User: The target is a DUF3168 domain-containing protein from Candidatus Mesenet: MSSISKILSELHNTVLKSLKEDSNIKNCIASIYDHLPKNPSLPYISMRIVDYQEISLMPESVLKAKLVFGIYSFHMQSLFEIMENVGKVVSSLNFKHLDYKAVLLNNGTAGQHDDVLYALMNFNILLKEKCDRI
The starting design is an 80-residue minibinder: VSEPLLEEAKNFLRELYRVKSLTPEEKNVVFFAVAAAVTGDEVSEEDREKAERILSKAFGGLKEEFIVLIDELEKENRSS

Backbone model:
Amino acid sequence: MSSISKILSELHNTVLKSLKEDSNIKNCIASIYDHLPKNPSLPYISMRIVDYQEISLMPESVLKAKLVFGIYSFHMQSLFEIMENVGKVVSSLNFKHLDYKAVLLNNGTAGQHDDVLYALMNFNILLKEKCDRI
Amino acid sequence: VSEPLLEEAKNFLRELYRVKSLTPEEKNVVFFAVAAAVTGDEVSEEDREKAERILSKAFGGLKEEFIVLIDELEKENRSS
Repeated sequence: MSSISKILSELHNTVLKSLKEDSNIKNCIASIYDHLPKNPSLPYISMRIVDYQEISLMPESVLKAKLVFGIYSFHMQSLFEIMENVGKVVSSLNFKHLDYKAVLLNNGTAGQHDDVLYALMNFNILLKEKCDRI
Repeated sequence: VSEPLLEEAKNFLRELYRVKSLTPEEKNVVFFAVAAAVTGDEVSEEDREKAERILSKAFGGLKEEFIVLIDELEKENRSS
């Protein structure tokens, strides 16, 4: 298996690129952040890899990564629309060197701070290297 | 997951990867179902049924081995 850092880097870059290029996402958000600035532009998506674990399953190893999206908007309809589109993007990622399976966890959170509505979406992403290109 | 059950999962996957009649994509579907169960995630009914359909195309008892393995892994996950 490639190093864990290379796999996590491809995961991060592929997810970020796929969100930025998706036409439905582009139509409903101002910004996507992998690091939250002091004054973020709403509506926005934040993304973060919060956990990872490698498991050897011979002949291949699998990396399990936990990916969390924060979704922030002034409007409930916008929030739900963004959530749906994030789920669609994550289910159809196209990695250069990886095969994957994404699982949306049922432990998400939603709430409100002042005028800002938010939702957290948690995914487990199982990743392995593509083997049939060698 | 217990060491004996992990070894069963590894042995199953070695057998899977020897099956020449399955495409790499079909092997990936089965691989990720086993990997999910090993890591403590639920295997959805949809993913389980898809894996079983794929394994029905392989000779031998590989489908039945898969069913037993997933059932054992999920039982262990619930009891921990």
Where do they meet?

Expert: Mainly on the target's strands and neighbouring loops, where L57, V62, V103 and L126 lie among charged residues such as E60, K64, D99, K101 and K128. The binder uses its first two helices, a loop and part of helix 3. All structures and binding changes here are computed predictions, not observations.

User: Does changing the binder's F to Y at position 32 and A to V at position 35 improve binding?

Expert: No, the prediction is a large regression. On helix 2, F32 lies against target D99, Y100, K101, L126 and K128, and A35 against V62. The variant has no reliable pose, so contacts cannot show which substitution is responsible.

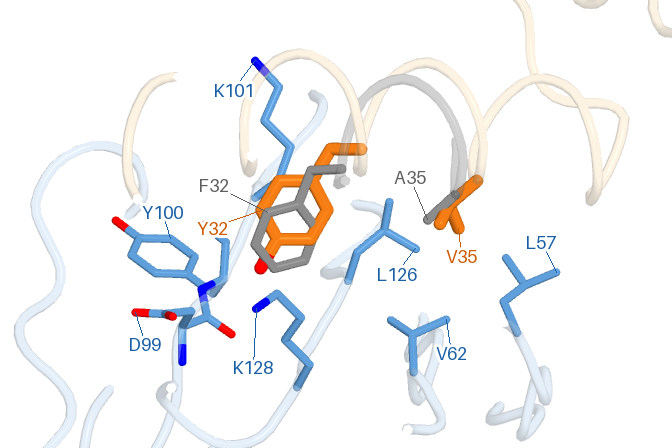
F to Y at 32 and A to V at 35 near target V62, Y100 and L126, with old side chains gray, new ones orange and target residues blue. Throughout, dashed lines are the polar contacts of just the one model drawn; the text counts only contacts that most of the models share.

User: Before I order L to I at position 13 with F to E at position 31, does the pair hurt binding?

Expert: Yes, predicted binding suffers. On helix 1, position 13 loses target L57 and only grazes M58 and P59. On helix 2, F31 covers target L57, E60, V62 and K128. Glutamate forms a salt bridge with K128 but sits near the like-charged E60. Repulsion and lost packing may both contribute.

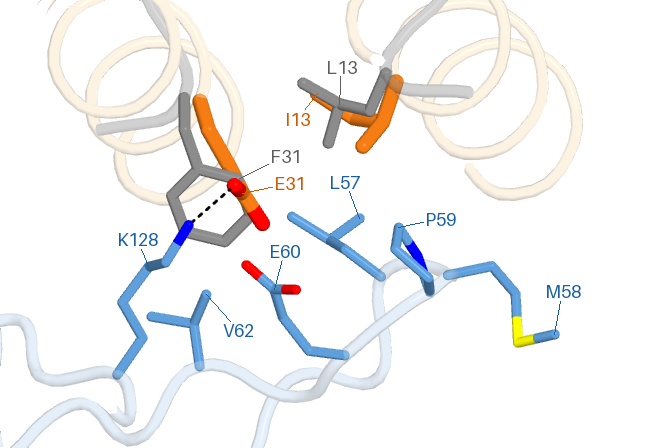
F to E at 31 and L to I at 13, with target L57, E60, V62 and K128.

User: Say whether E to M at position 52 raises binding.

Expert: It doesn't; predicted binding is flat. Neither side chain at this helix 3 position keeps steady contact with the target.

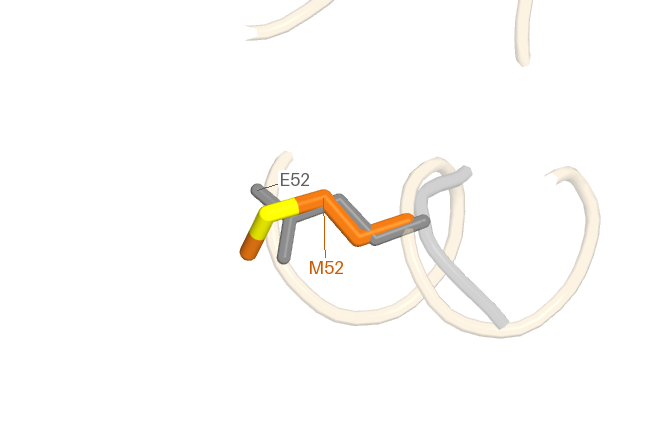
E to M at 52, with no target residue close enough to draw.

User: Does P to A at position 24 raise, lower or preserve binding?

Expert: It is predicted to preserve it. This helix 2 proline has no lasting contact, and alanine just brushes target D132.

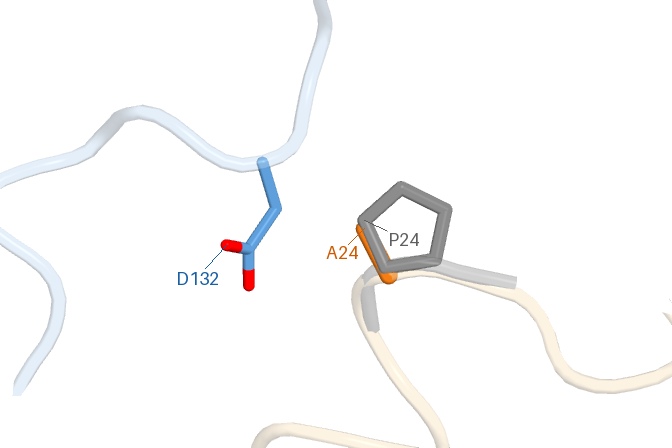
P to A at 24, with target D132.

User: True or false: with N to T at position 28, the design binds less well than the baseline.

Expert: False; it is expected to bind about as well. On helix 2, N28 hydrogen-bonds to target D99 and K128. Threonine rests against both without those bonds, suggesting they are dispensable.

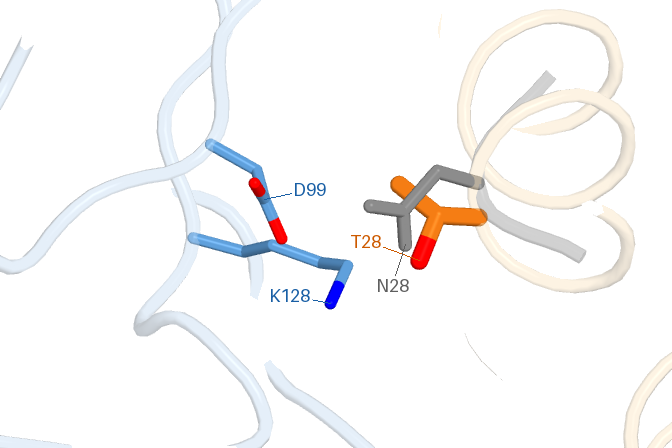
N to T at 28, with target D99 and K128.

User: Is Y to M at position 17 with F to A at position 32 an improvement?

Expert: No, a large predicted regression. Y17, on helix 1, lies against target P59 and E60 and hydrogen-bonds to E60, while F32 covers the patch around Y100 and L126. With both rings gone, no dependable pose emerges, and their effects cannot be separated.

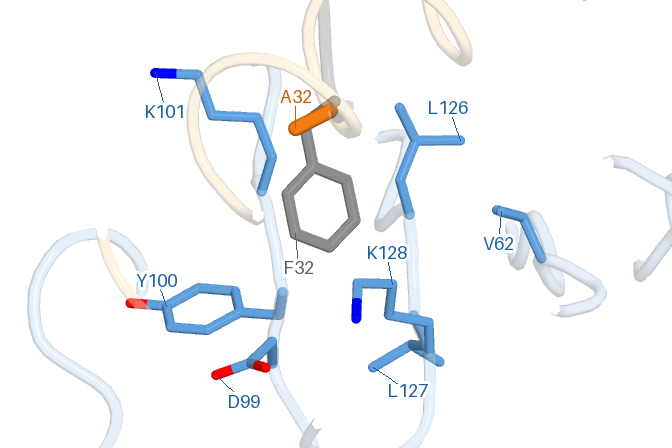
F to A at 32, with target Y100, K101, L126 and K128.

User: Would K to Y at position 10 hurt binding?

Expert: Yes, modelled binding suffers. K10, on helix 1, touches target L57 and M58, whereas tyrosine keeps only M58. A flexible chain may fit beside L57 better than a rigid ring.

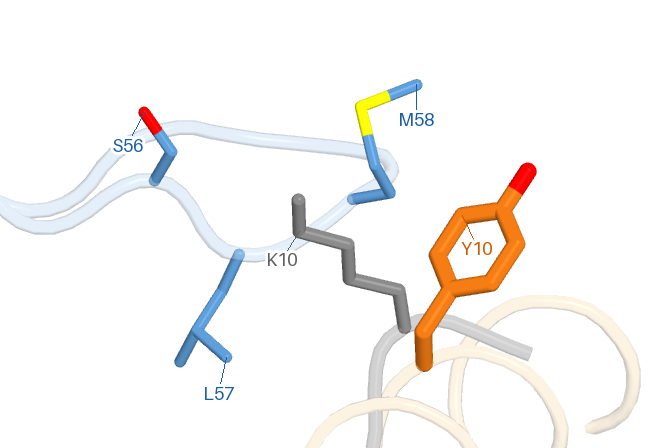
K to Y at 10, with target S56, L57 and M58.

User: Say whether L to F at position 6 raises binding.

Expert: It doesn't; computed binding is flat. L6, on helix 1, skims target S56 and L57. Phenylalanine settles against I55 and L57, but that added contact brings no clear gain.

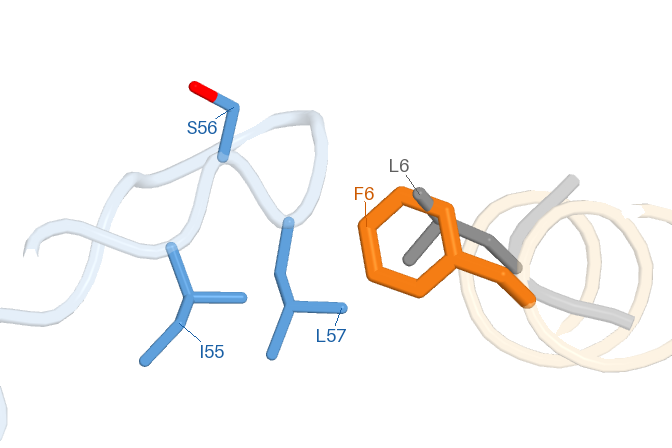
L to F at 6, with target I55, S56 and L57.

User: Consider R to V at position 14. What happens to binding?

Expert: It is preserved in the prediction. Valine on helix 1 sits against target M58, which arginine hardly reaches, while binder Y17 and F31 lose contact with target E60. These changes may offset each other.

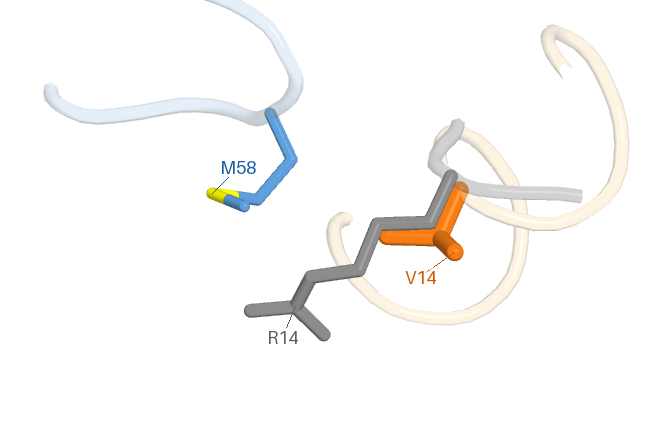
R to V at 14, with target M58.

User: True or false: D to G at position 47 leaves binding below the baseline.

Expert: True, it is predicted to bind less well. D47, on helix 3, forms a salt bridge with target K101, and glycine makes no steady contact. Losing the charge pair probably matters, and glycine may also loosen the helix.

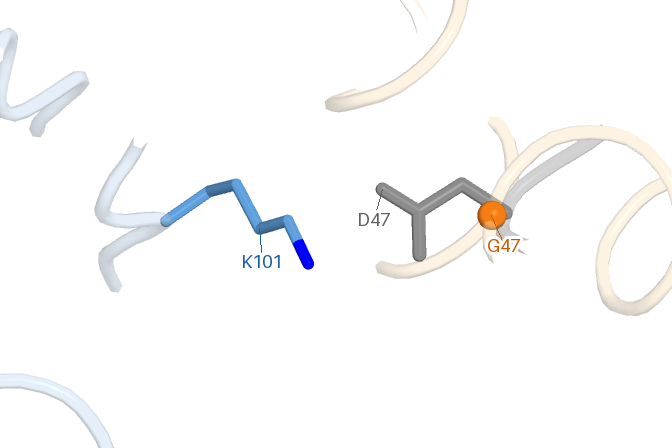
D to G at 47, with target K101.

User: Does P to Q at position 24 with E to D at position 25 improve binding?

Expert: Yes, a predicted improvement. Neither original helix 2 residue holds a steady contact. Now Q24 lies against target C131 and R133, and D25 forms a salt bridge with R133. The interface extends to the target's C-terminal end, though neither substitution can take sole credit. Both enter the baseline.

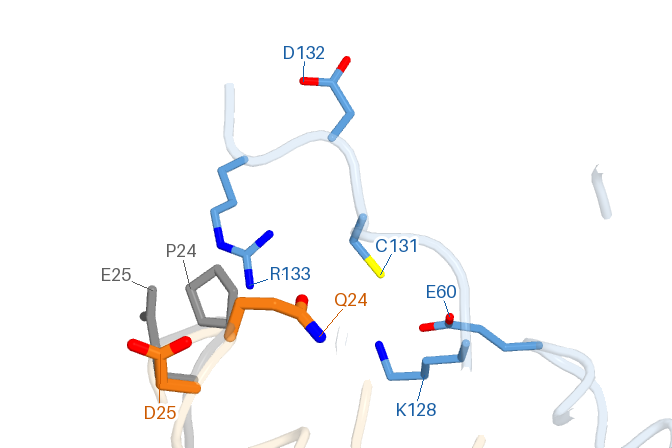
P to Q at 24 and E to D at 25, with target C131, D132 and R133.

User: Before I order R to G at position 14, does it hurt?

Expert: No, it is essentially neutral in the prediction. Arginine only grazes target M58 and P59, and glycine grazes P59, so there seems little to lose.

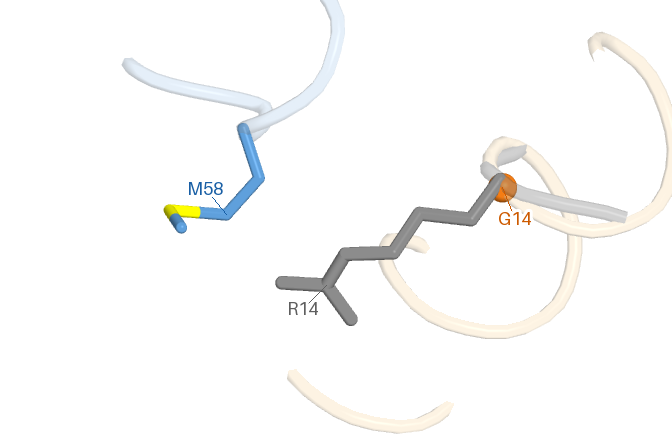
R to G at 14, with target M58.

User: Say whether K to E at position 10 with F to M at position 32 raises binding.

Expert: It doesn't; it lowers predicted binding sharply. E10 keeps target L57 and adds M58, including a hydrogen bond to its backbone. M32 keeps target Y100, L126 and K128 but loses D99, K101 and L127. Binder Q24 and D25 also lose target R133, and V38 loses L57. Losing the broad ring is a plausible cause, but the charge reversal could contribute.

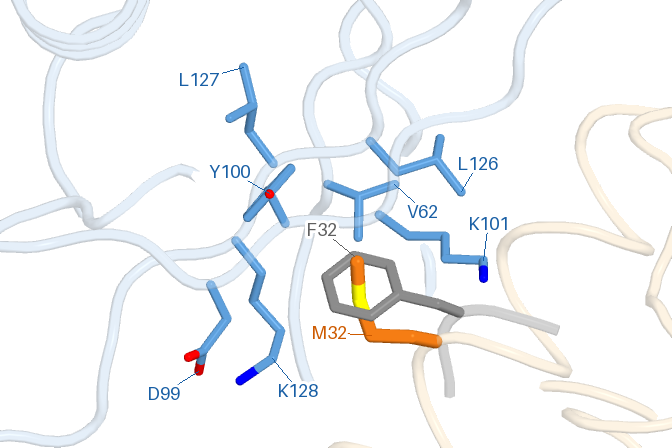
F to M at 32, with target D99, Y100, K101, L126 and K128.

User: Does A to V at position 36 raise, lower or preserve binding?

Expert: It raises predicted binding. Alanine on helix 2 scarcely reaches target L126, whereas valine nestles against V103 and L126, and binder D41 also gains contact with V103. The larger side chain probably fills a hydrophobic gap. V36 joins the baseline.

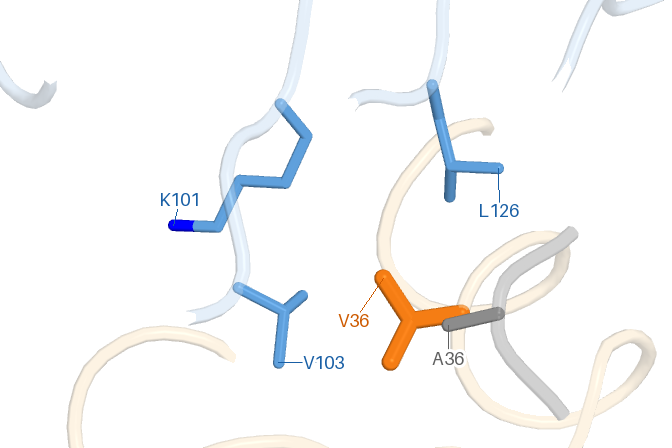
A to V at 36, with target K101, V103 and L126.

User: True or false: L to I at position 13, alone, weakens binding.

Expert: False; it is expected to bind about as well. Leucine's packing on target L57 gives way to light contact with L57, M58 and P59. This points to E31 as the likelier problem in the earlier pair, although the baseline has since changed.

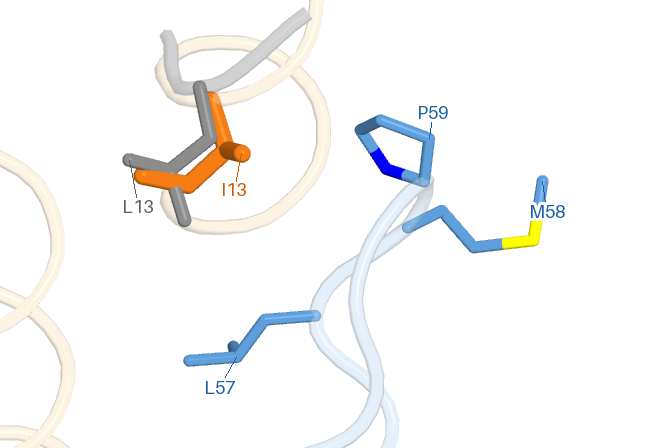
L to I at 13, with target L57, M58 and P59.

User: Is V to A at position 38 with V to P at position 43 an improvement?

Expert: No; predicted binding is neither better nor worse. Position 38, on helix 2, goes from resting on target L57 to brushing it, at no apparent cost. Loop position 43 has no steady contact either way.

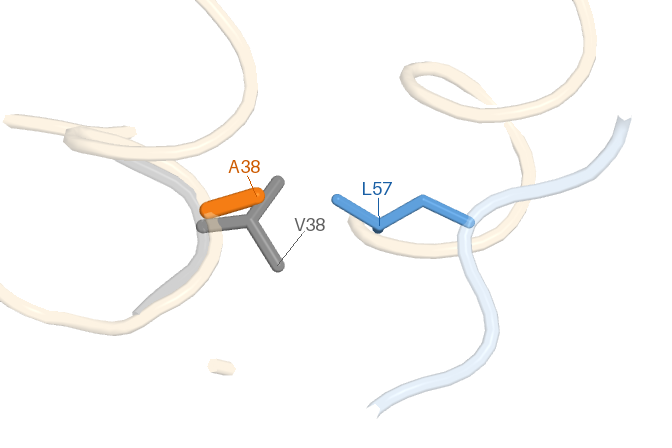
V to A at 38, with target L57.

User: Does N to T at position 28 hurt on the present baseline?

Expert: No, it is predicted to be essentially neutral. Threonine again trades hydrogen bonds to target D99 and K128 for packing against them.

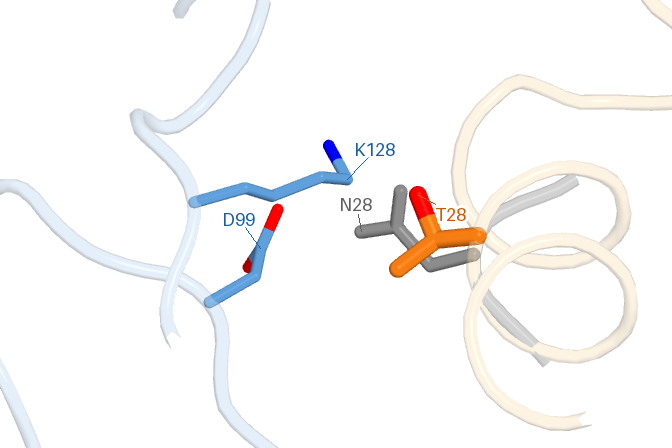
N to T at 28, with target D99 and K128.

User: Say whether Q to L at position 24 with F to L at position 31 raises binding.

Expert: It doesn't; it lowers predicted binding. Position 24 goes from lying against target C131 to skimming C131 and D132. L31 keeps target E60 and K128 but loses L57 and V62, and binder Y17 loses its hydrogen bond to E60. Leucine may be too small to replace the ring, though this round isolates neither substitution.

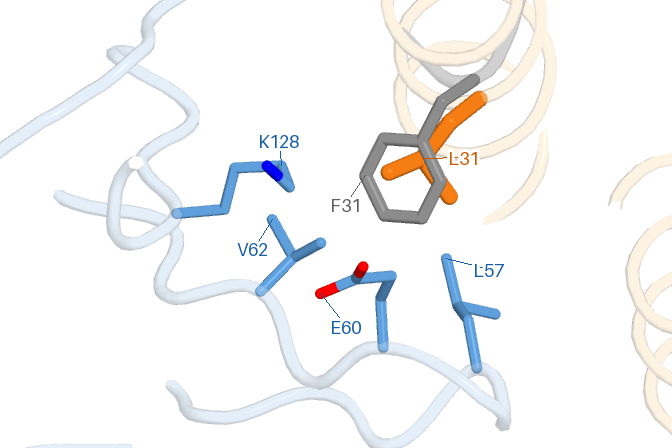
F to L at 31, with target L57, E60, V62 and K128.

User: Consider F to H at position 32 with A to V at position 35. What happens to binding?

Expert: It falls steeply in the prediction. F32 covers the target's Y100 and L126 patch, while A35 lightly touches L57 and L126. No trustworthy pose remains to explain the drop. A more polar ring, crowding by valine, or both could be responsible.

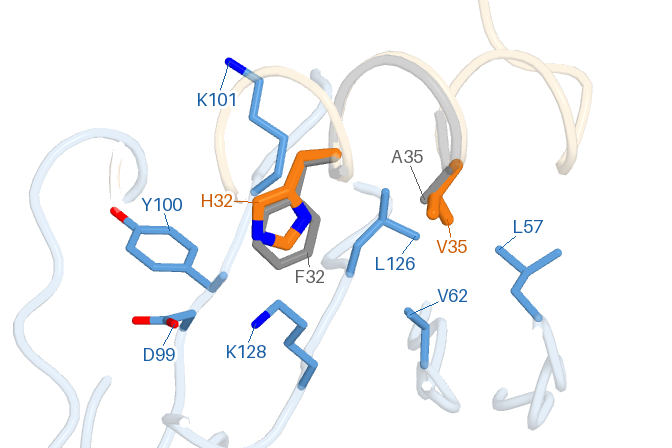
F to H at 32 and A to V at 35, with target L57, V62, Y100 and L126.

User: Which design comes out best, and what does this target want?

Expert: The best carries Q24, D25 and V36, and is predicted to bind better than the start, with a confidently modelled interface: VSEPLLEEAKNFLRELYRVKSLTQDEKNVVFFAVAVAVTGDEVSEEDREKAERILSKAFGGLKEEFIVLIDELEKENRSS

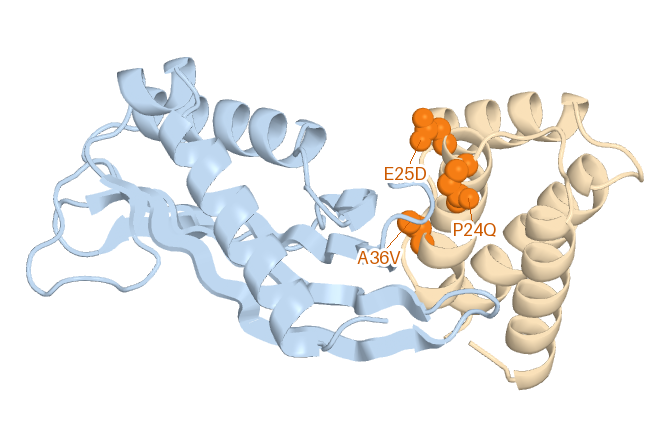
The whole final complex, target pale blue and binder pale orange, with side chains that differ from the start as orange spheres.

The predictions favor a hydrophobic face on helix 2: F31 over target L57 and V62, F32 across Y100, L126 and the neighbouring lysines, and V36 against V103 and L126. Every variant replacing either phenylalanine fares worse, especially at 32, though each carries a second substitution.

Around that core, they favor acidic D47 beside target K101 and flexible K10 beside L57. Binder Y17 against target P59 and E60, and T39 and D41 against K64, also persist, but are never changed alone. Q24 and D25 help as a pair, although only Q24's contact with C131 remains steady in the final model.

Binder positions 6, 13, 14, 28, 38, 43 and 52 tolerate the substitutions tried. The predictions argue against tyrosine at 10 and glycine at 47 and, less directly, against valine at 35 or an acid at 31 beside the target's E60.